Interviewer: An arginine on one of the target's strands lies against two of the binder's phenylalanines. The target is a YhcH/YjgK/YiaL family protein from Paenibacillus, with this sequence: MIIGNKENWSKERQFVHPVLRKIIDEVLGVDFSKIGNGRYTLQGDDIYYTVMELTARDVQETRAEKHNTYIDIHFLLDGKETIGWAGESAELIVVESSKENDYSLYDSAAGEQFLELTPGMYAVFYPHDVHRPGLMGKDAPAPSRIRKAVVKVNKDLFIGG

The helical minibinder starts as: MTLREAYEQAMALYERAIRELRGMPSAEAQRHRRFLQYVYFQVVQLYENIRRGTAAEQAEWAEIFARNAAEFRAEFERLRRQ

Here is the predicted structure of the unmutated complex.
Amino acid sequence: MIIGNKENWSKERQFVHPVLRKIIDEVLGVDFSKIGNGRYTLQGDDIYYTVMELTARDVQETRAEKHNTYIDIHFLLDGKETIGWAGESAELIVVESSKENDYSLYDSAAGEQFLELTPGMYAVFYPHDVHRPGLMGKDAPAPSRIRKAVVKVNKDLFIGG
Amino acid sequence: MTLREAYEQAMALYERAIRELRGMPSAEAQRHRRFLQYVYFQVVQLYENIRRGTAAEQAEWAEIFARNAAEFRAEFERLRRQ
């Protein structure tokens, strides 16, 4: 898991895997005020992102998730968002999974940490990162609305990169 | 078209495409099938969140679901022709 922000990206990028560096460089260069919500392709089925505006939810309304094929990069564009995180471990109980649809779901996660995001922040979740996105930010106004871009990166690109 | 109608039409398309791609021998078709199965899960999650949103939000996403489905239909038909 990586958490960072746009303001420090120019210094952080030298320490980041080349595949992530290229993608984060490109996405931070997008003017999201000029694009609508929807799905956008960066590289075939391997790299795409979805821009969305959603109503944030309480922890008990959600399940944490992980995926085996795609790495997530969450960019908060507007509002305040909390994302739950826990490293995958034998102590975590999967309540639902599908190999076919590439997900595992968790109701609660032992040792779950809660990341507070403000606009310009991003978070990278690897396949071993259990994450609970879309939670209400601390002290968020009602209704708690967020705008975000979520990049999906096929992990196989890291072998070639 | 309502959010529910757009969602149901999109899901029917994805289900058909996944089923037909499963029977196609090319590596490209099987890679696209796995991609669509991941998209299917994401659309289910998006719908469940958006249906609880405002009427304006629902109308916007009805259009997005329809547009995305049309794009995937075009790509599916391209793969089917080869």

How are its variants judged?

Designer: Every structure and outcome here is a computer prediction, not a measurement.

Interviewer: In binder helix 2, Arg31 forms a salt bridge with target Asp46. What does Arg31Asp do?

Designer: Computed binding goes down sharply, and the binder cannot be placed reliably. Attraction to Asp46 probably becomes repulsion.

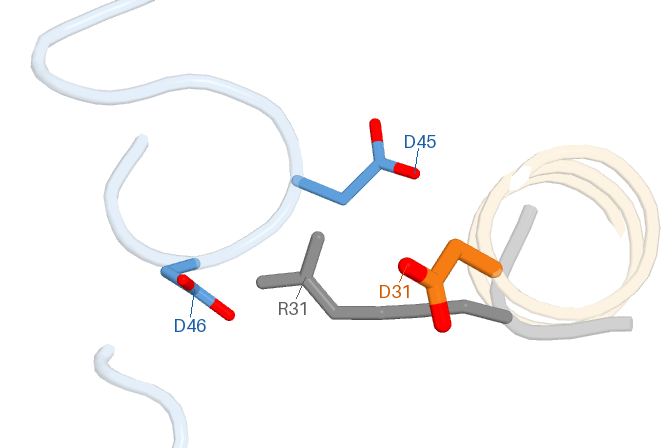
Arg31Asp overlaid on the earlier pose, with the old side chain gray, the new one orange, and target Asp45 and Asp46 blue. Here and below, any dashes link polar atoms that lie close in one sampled model; the text goes by what most predictions agree on, which may be fewer bonds.

Interviewer: Glu57, in helix 3, pairs with target Arg145. What about Glu57Ala?

Designer: It is predicted to be strongly deleterious. No dependable structure emerges, but alanine cannot form that salt bridge, which likely explains the loss.

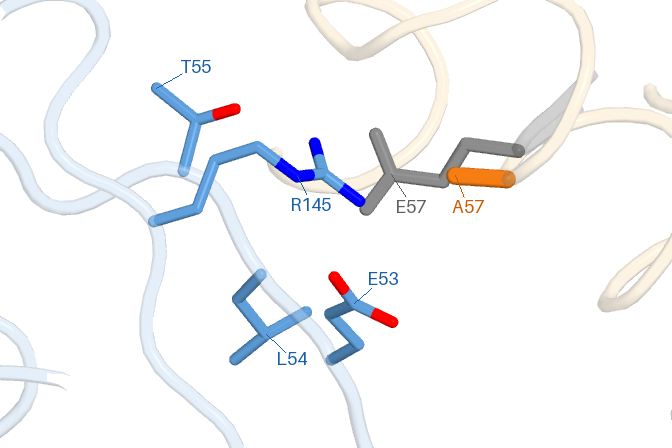
Glu57Ala overlaid on the earlier pose, near target Arg145.

Interviewer: Tyr38, in helix 2, touches target His67, Tyr70 and Lys152, hydrogen bonding to the lysine. And Tyr38Trp?

Designer: This design is expected to be a much weaker binder. Its placement is uncertain, though the larger ring may simply not fit.

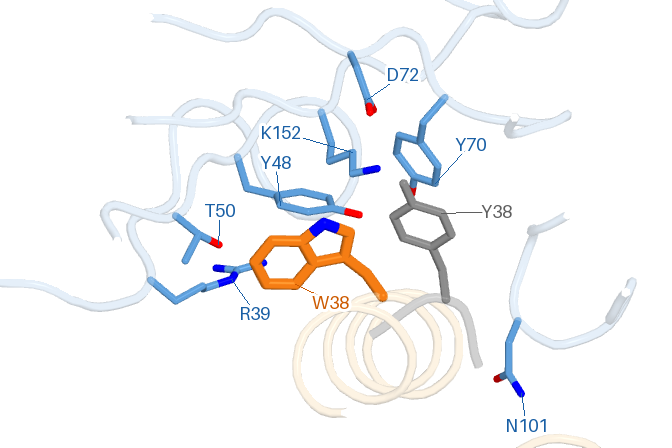
Tyr38Trp among target Tyr48, Tyr70 and Lys152.

Interviewer: Asn49, in helix 2, rests against target Leu54. How does Asn49Ile fare?

Designer: It is computed to be unfavorable, with no trustworthy arrangement to inspect. Despite the neighboring leucine, this spot may prefer a polar or less branched side chain.

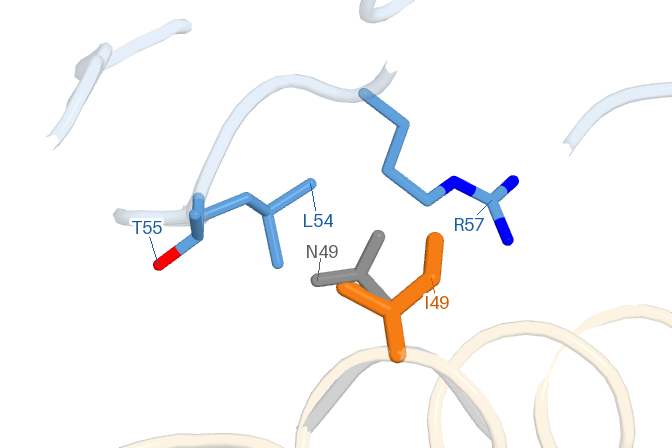
Asn49Ile overlaid on the earlier pose, near target Leu54 and Thr55.

Interviewer: Glu60, in helix 3, hydrogen bonds to target Asn37. What follows from Glu60Arg?

Designer: The swap is predicted to destabilize the complex greatly, leaving its geometry unresolved. Arginine probably cannot replace glutamate as a hydrogen bond acceptor. The start remains the best design so far.

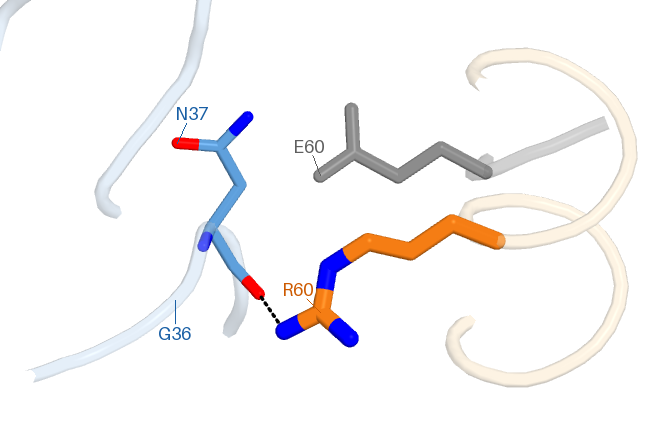
Glu60Arg beside target Gly36 and Asn37.

Interviewer: Phe35, in helix 2, lies against target Arg39, Asp45 and Tyr48. What about Phe35Ile?

Designer: It is predicted to be neutral and is not kept. Isoleucine still reaches Asp45 and Tyr48, and new contacts elsewhere may offset lost hydrogen bonds from binder His32 and Tyr38.

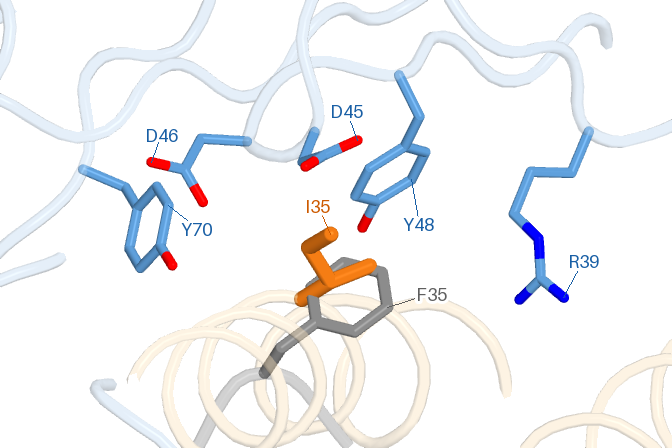
Phe35Ile with target Arg39, Asp45 and Tyr48.

Interviewer: Glu75, in helix 3, has no lasting contact with the target. What does Glu75Lys do?

Designer: Computed binding goes up sharply, making this the best design so far. Lys75 forms a salt bridge with target Asp45, so reversing the charge likely turns a nearby acid into a partner.

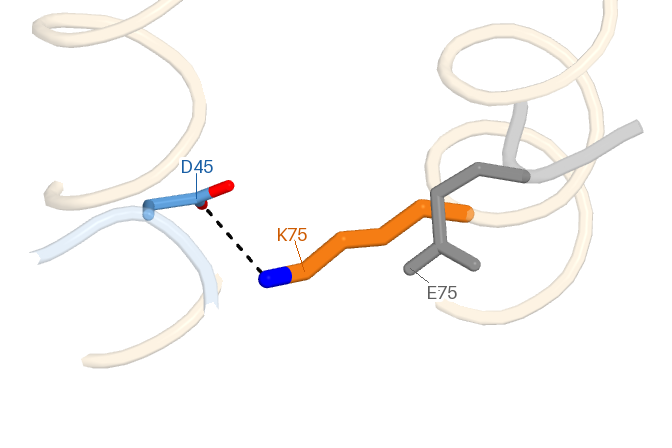
Glu75Lys beside target Asp45.

Interviewer: With Lys75 carried forward, Gln42 in helix 2 hydrogen bonds to target Tyr48. And Gln42Phe?

Designer: Predicted binding holds level, so glutamine stays. The ring meets target Thr50 and Met52, perhaps trading a hydrogen bond for packing of similar value.

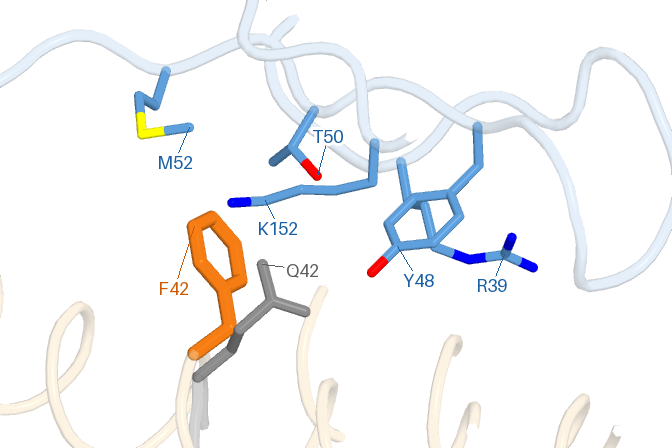
Gln42Phe with target Tyr48, Thr50 and Met52.

Interviewer: Phe72, in helix 3, leans on target Arg39. How does Phe72Asp compare?

Designer: It is computed to be highly favorable and joins Lys75 in the best design so far. Asp72 forms a salt bridge with Arg39, which apparently suits the arginine better than a ring here. Binder Arg33 also gains one with target Glu100.

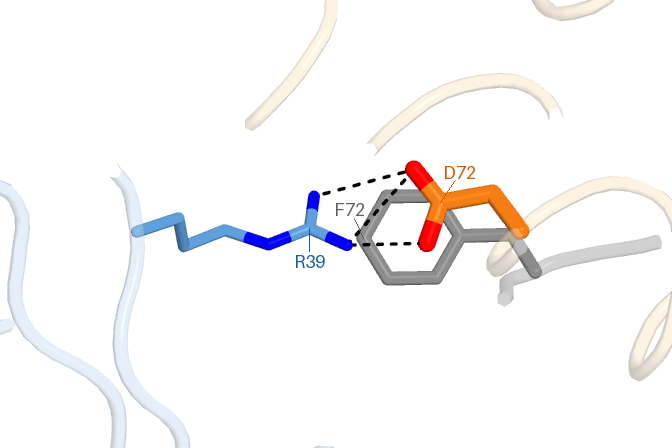
Phe72Asp beside target Arg39.

Interviewer: Glu48, in helix 2, grazes target Arg57. What about Glu48Ala?

Designer: The swap is predicted to be neutral and is left out. Alanine makes no persistent contact, while binder Tyr38 gains interactions with target Tyr70 and Asp102. The glancing charge pair probably contributes little.

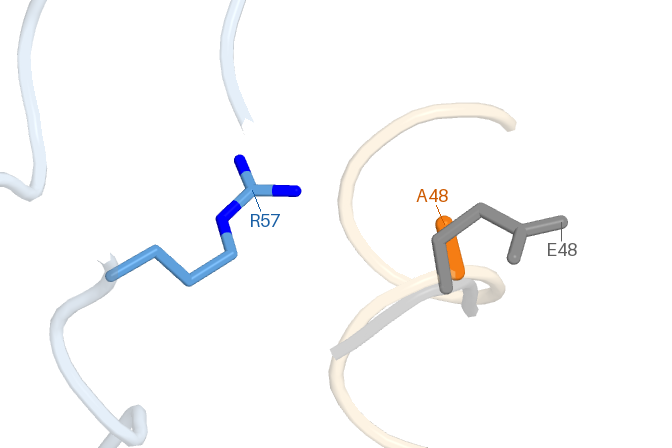
Glu48Ala near target Arg57.

Interviewer: Tyr14, in helix 1, brushes target Arg39. And Tyr14Ser?

Designer: Computed binding is about the same, so tyrosine stays. Serine has no steady partner, suggesting a peripheral position. Elsewhere, binder Val39 meets target Tyr48, and binder Arg33 loses its salt bridge.

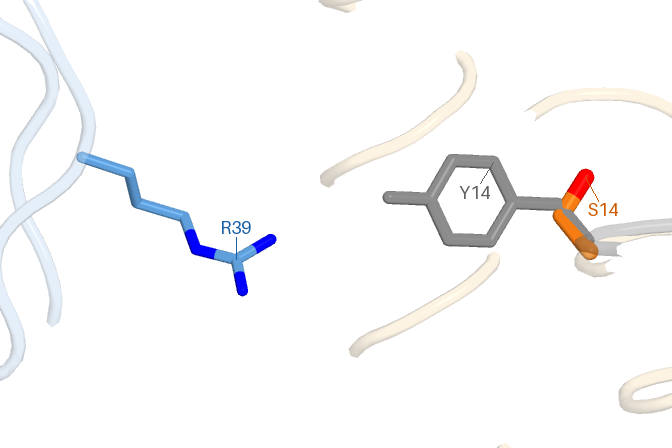
Tyr14Ser near target Arg39.

Interviewer: Binder Phe35 still touches target Arg39, Asp45 and Tyr48. What does Phe35Met do?

Designer: It is expected to be an equally strong binder, more or less, and is not adopted. Methionine reaches all three residues. Together with isoleucine, it suggests that hydrophobic bulk suffices without a ring.

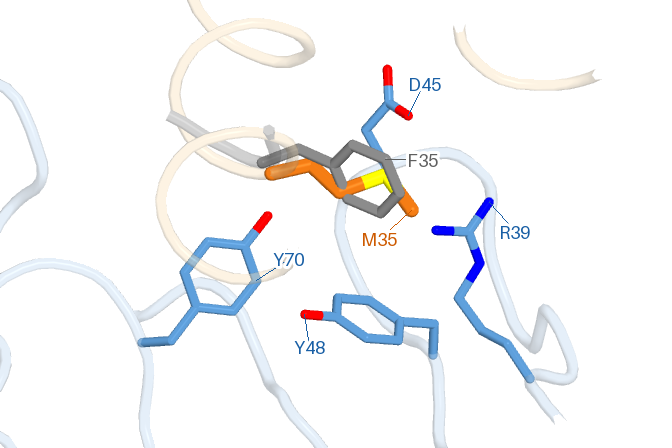
Phe35Met with target Arg39, Asp45 and Tyr48.

Interviewer: Arg22, in helix 1, forms a salt bridge with target Glu100. How does Arg22His fare?

Designer: It is predicted to be neutral, and arginine stays. Histidine loses the contact, but other binder residues near Glu100 may make that bridge dispensable.

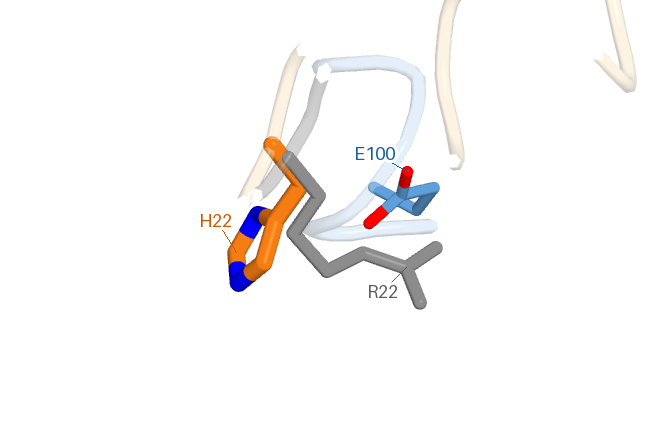
Arg22His near target Glu100.

Interviewer: Binder Asn49 now touches target Leu54 and hydrogen bonds to the backbone of Thr55. What about Asn49Gln?

Designer: Computed binding hardly moves, so the swap is dropped. Glutamine keeps the Leu54 contact without that hydrogen bond. Isoleucine's problem may therefore be its shape or its nonpolar character.

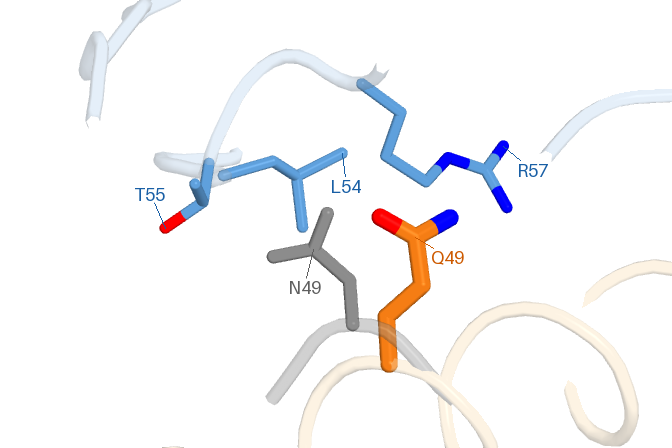
Asn49Gln beside target Leu54 and Thr55.

Interviewer: His32, in helix 2, sits against target Asp45 and hydrogen bonds to it. And His32Met?

Designer: The complex is predicted to be about as stable, and histidine stays. Methionine only skims Asp45 while nearby contacts rearrange, so the hydrogen bond seems optional.

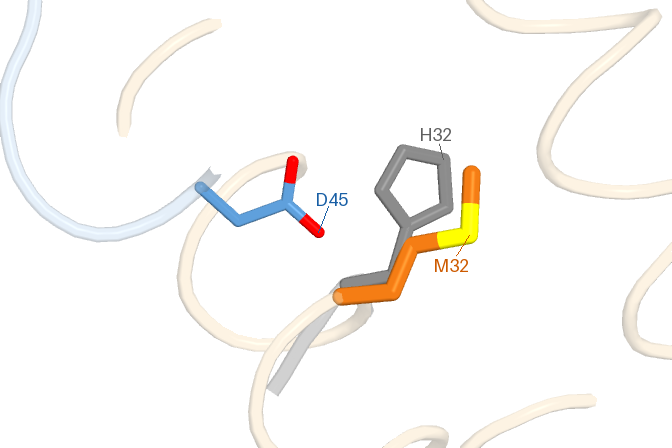
His32Met beside target Asp45.

Interviewer: Phe41, in helix 2, nestles among target Glu65, His67, Tyr103 and Leu105. What does Phe41Asn do?

Designer: It is predicted to be neutral and is not kept. Asparagine instead hydrogen bonds to the backbone of target Asn101, and binder Gln45 loses its bond to target Glu65. The contacts do not explain why so much packing is expendable.

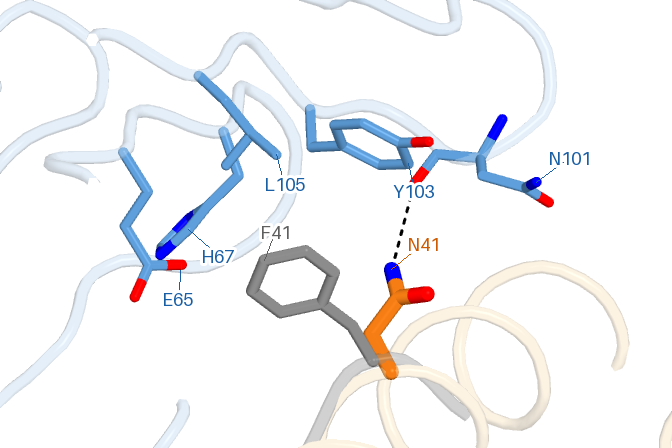
Phe41Asn with target His67, Asn101, Tyr103 and Leu105.

Interviewer: Binder Tyr38 now rests against target His67 and Tyr70. How does Tyr38Ser compare?

Designer: It is predicted to stabilize the complex and is kept. Ser38 hydrogen bonds to target Tyr48 and touches both it and Tyr70. The backbones of binder Phe35 and Val39 gain hydrogen bonds to Tyr70 and Tyr48, respectively, and Val39 meets target Arg39. A small residue probably lets the helix settle closer, which also fits the tryptophan result.

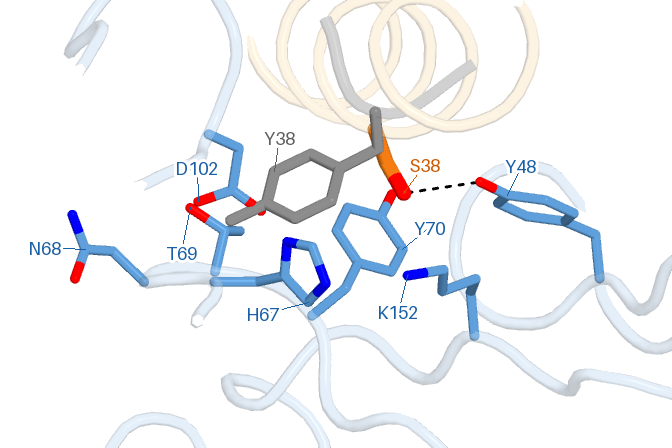
Tyr38Ser among target Tyr48, His67 and Tyr70.

Interviewer: Which design is best overall?

Designer: Tyr38Ser/Phe72Asp/Glu75Lys is expected to be a much stronger binder than the start, and its interface is confidently modelled. Its sequence is: MTLREAYEQAMALYERAIRELRGMPSAEAQRHRRFLQSVYFQVVQLYENIRRGTAAEQAEWAEIFARNAAEDRAKFERLRRQ

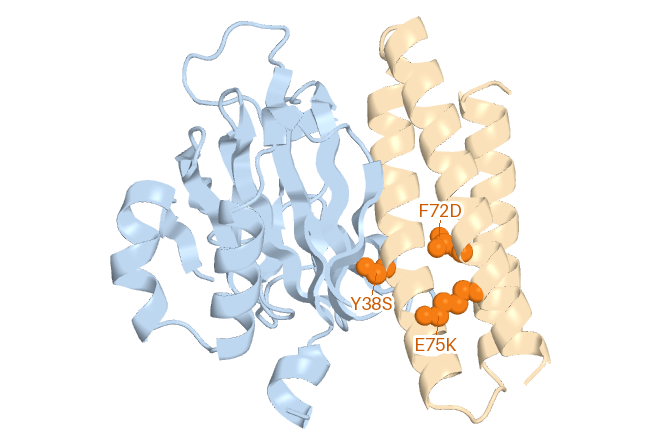
The whole final complex, with the target pale blue, the binder pale orange, and the Tyr38Ser/Phe72Asp/Glu75Lys side chains as orange spheres.

Interviewer: What does this target want from a binder?

Designer: The predictions favor matched charges on helices 2 and 3: binder Arg31 and Lys75 facing target Asp46 and Asp45, and binder Glu57 and Asp72 facing target Arg145 and Arg39. They also favor glutamate at binder position 60 for target Asn37, a small polar residue at 38 beside target Tyr48 and Tyr70, a hydrophobic one at 35 and an amide at 49.

Binder positions 14, 22, 32, 41, 42 and 48 each tolerate the one swap tried. The predictions argue against an acid at 31, extra bulk at 38, isoleucine at 49, removing the acid at 57, or arginine at 60.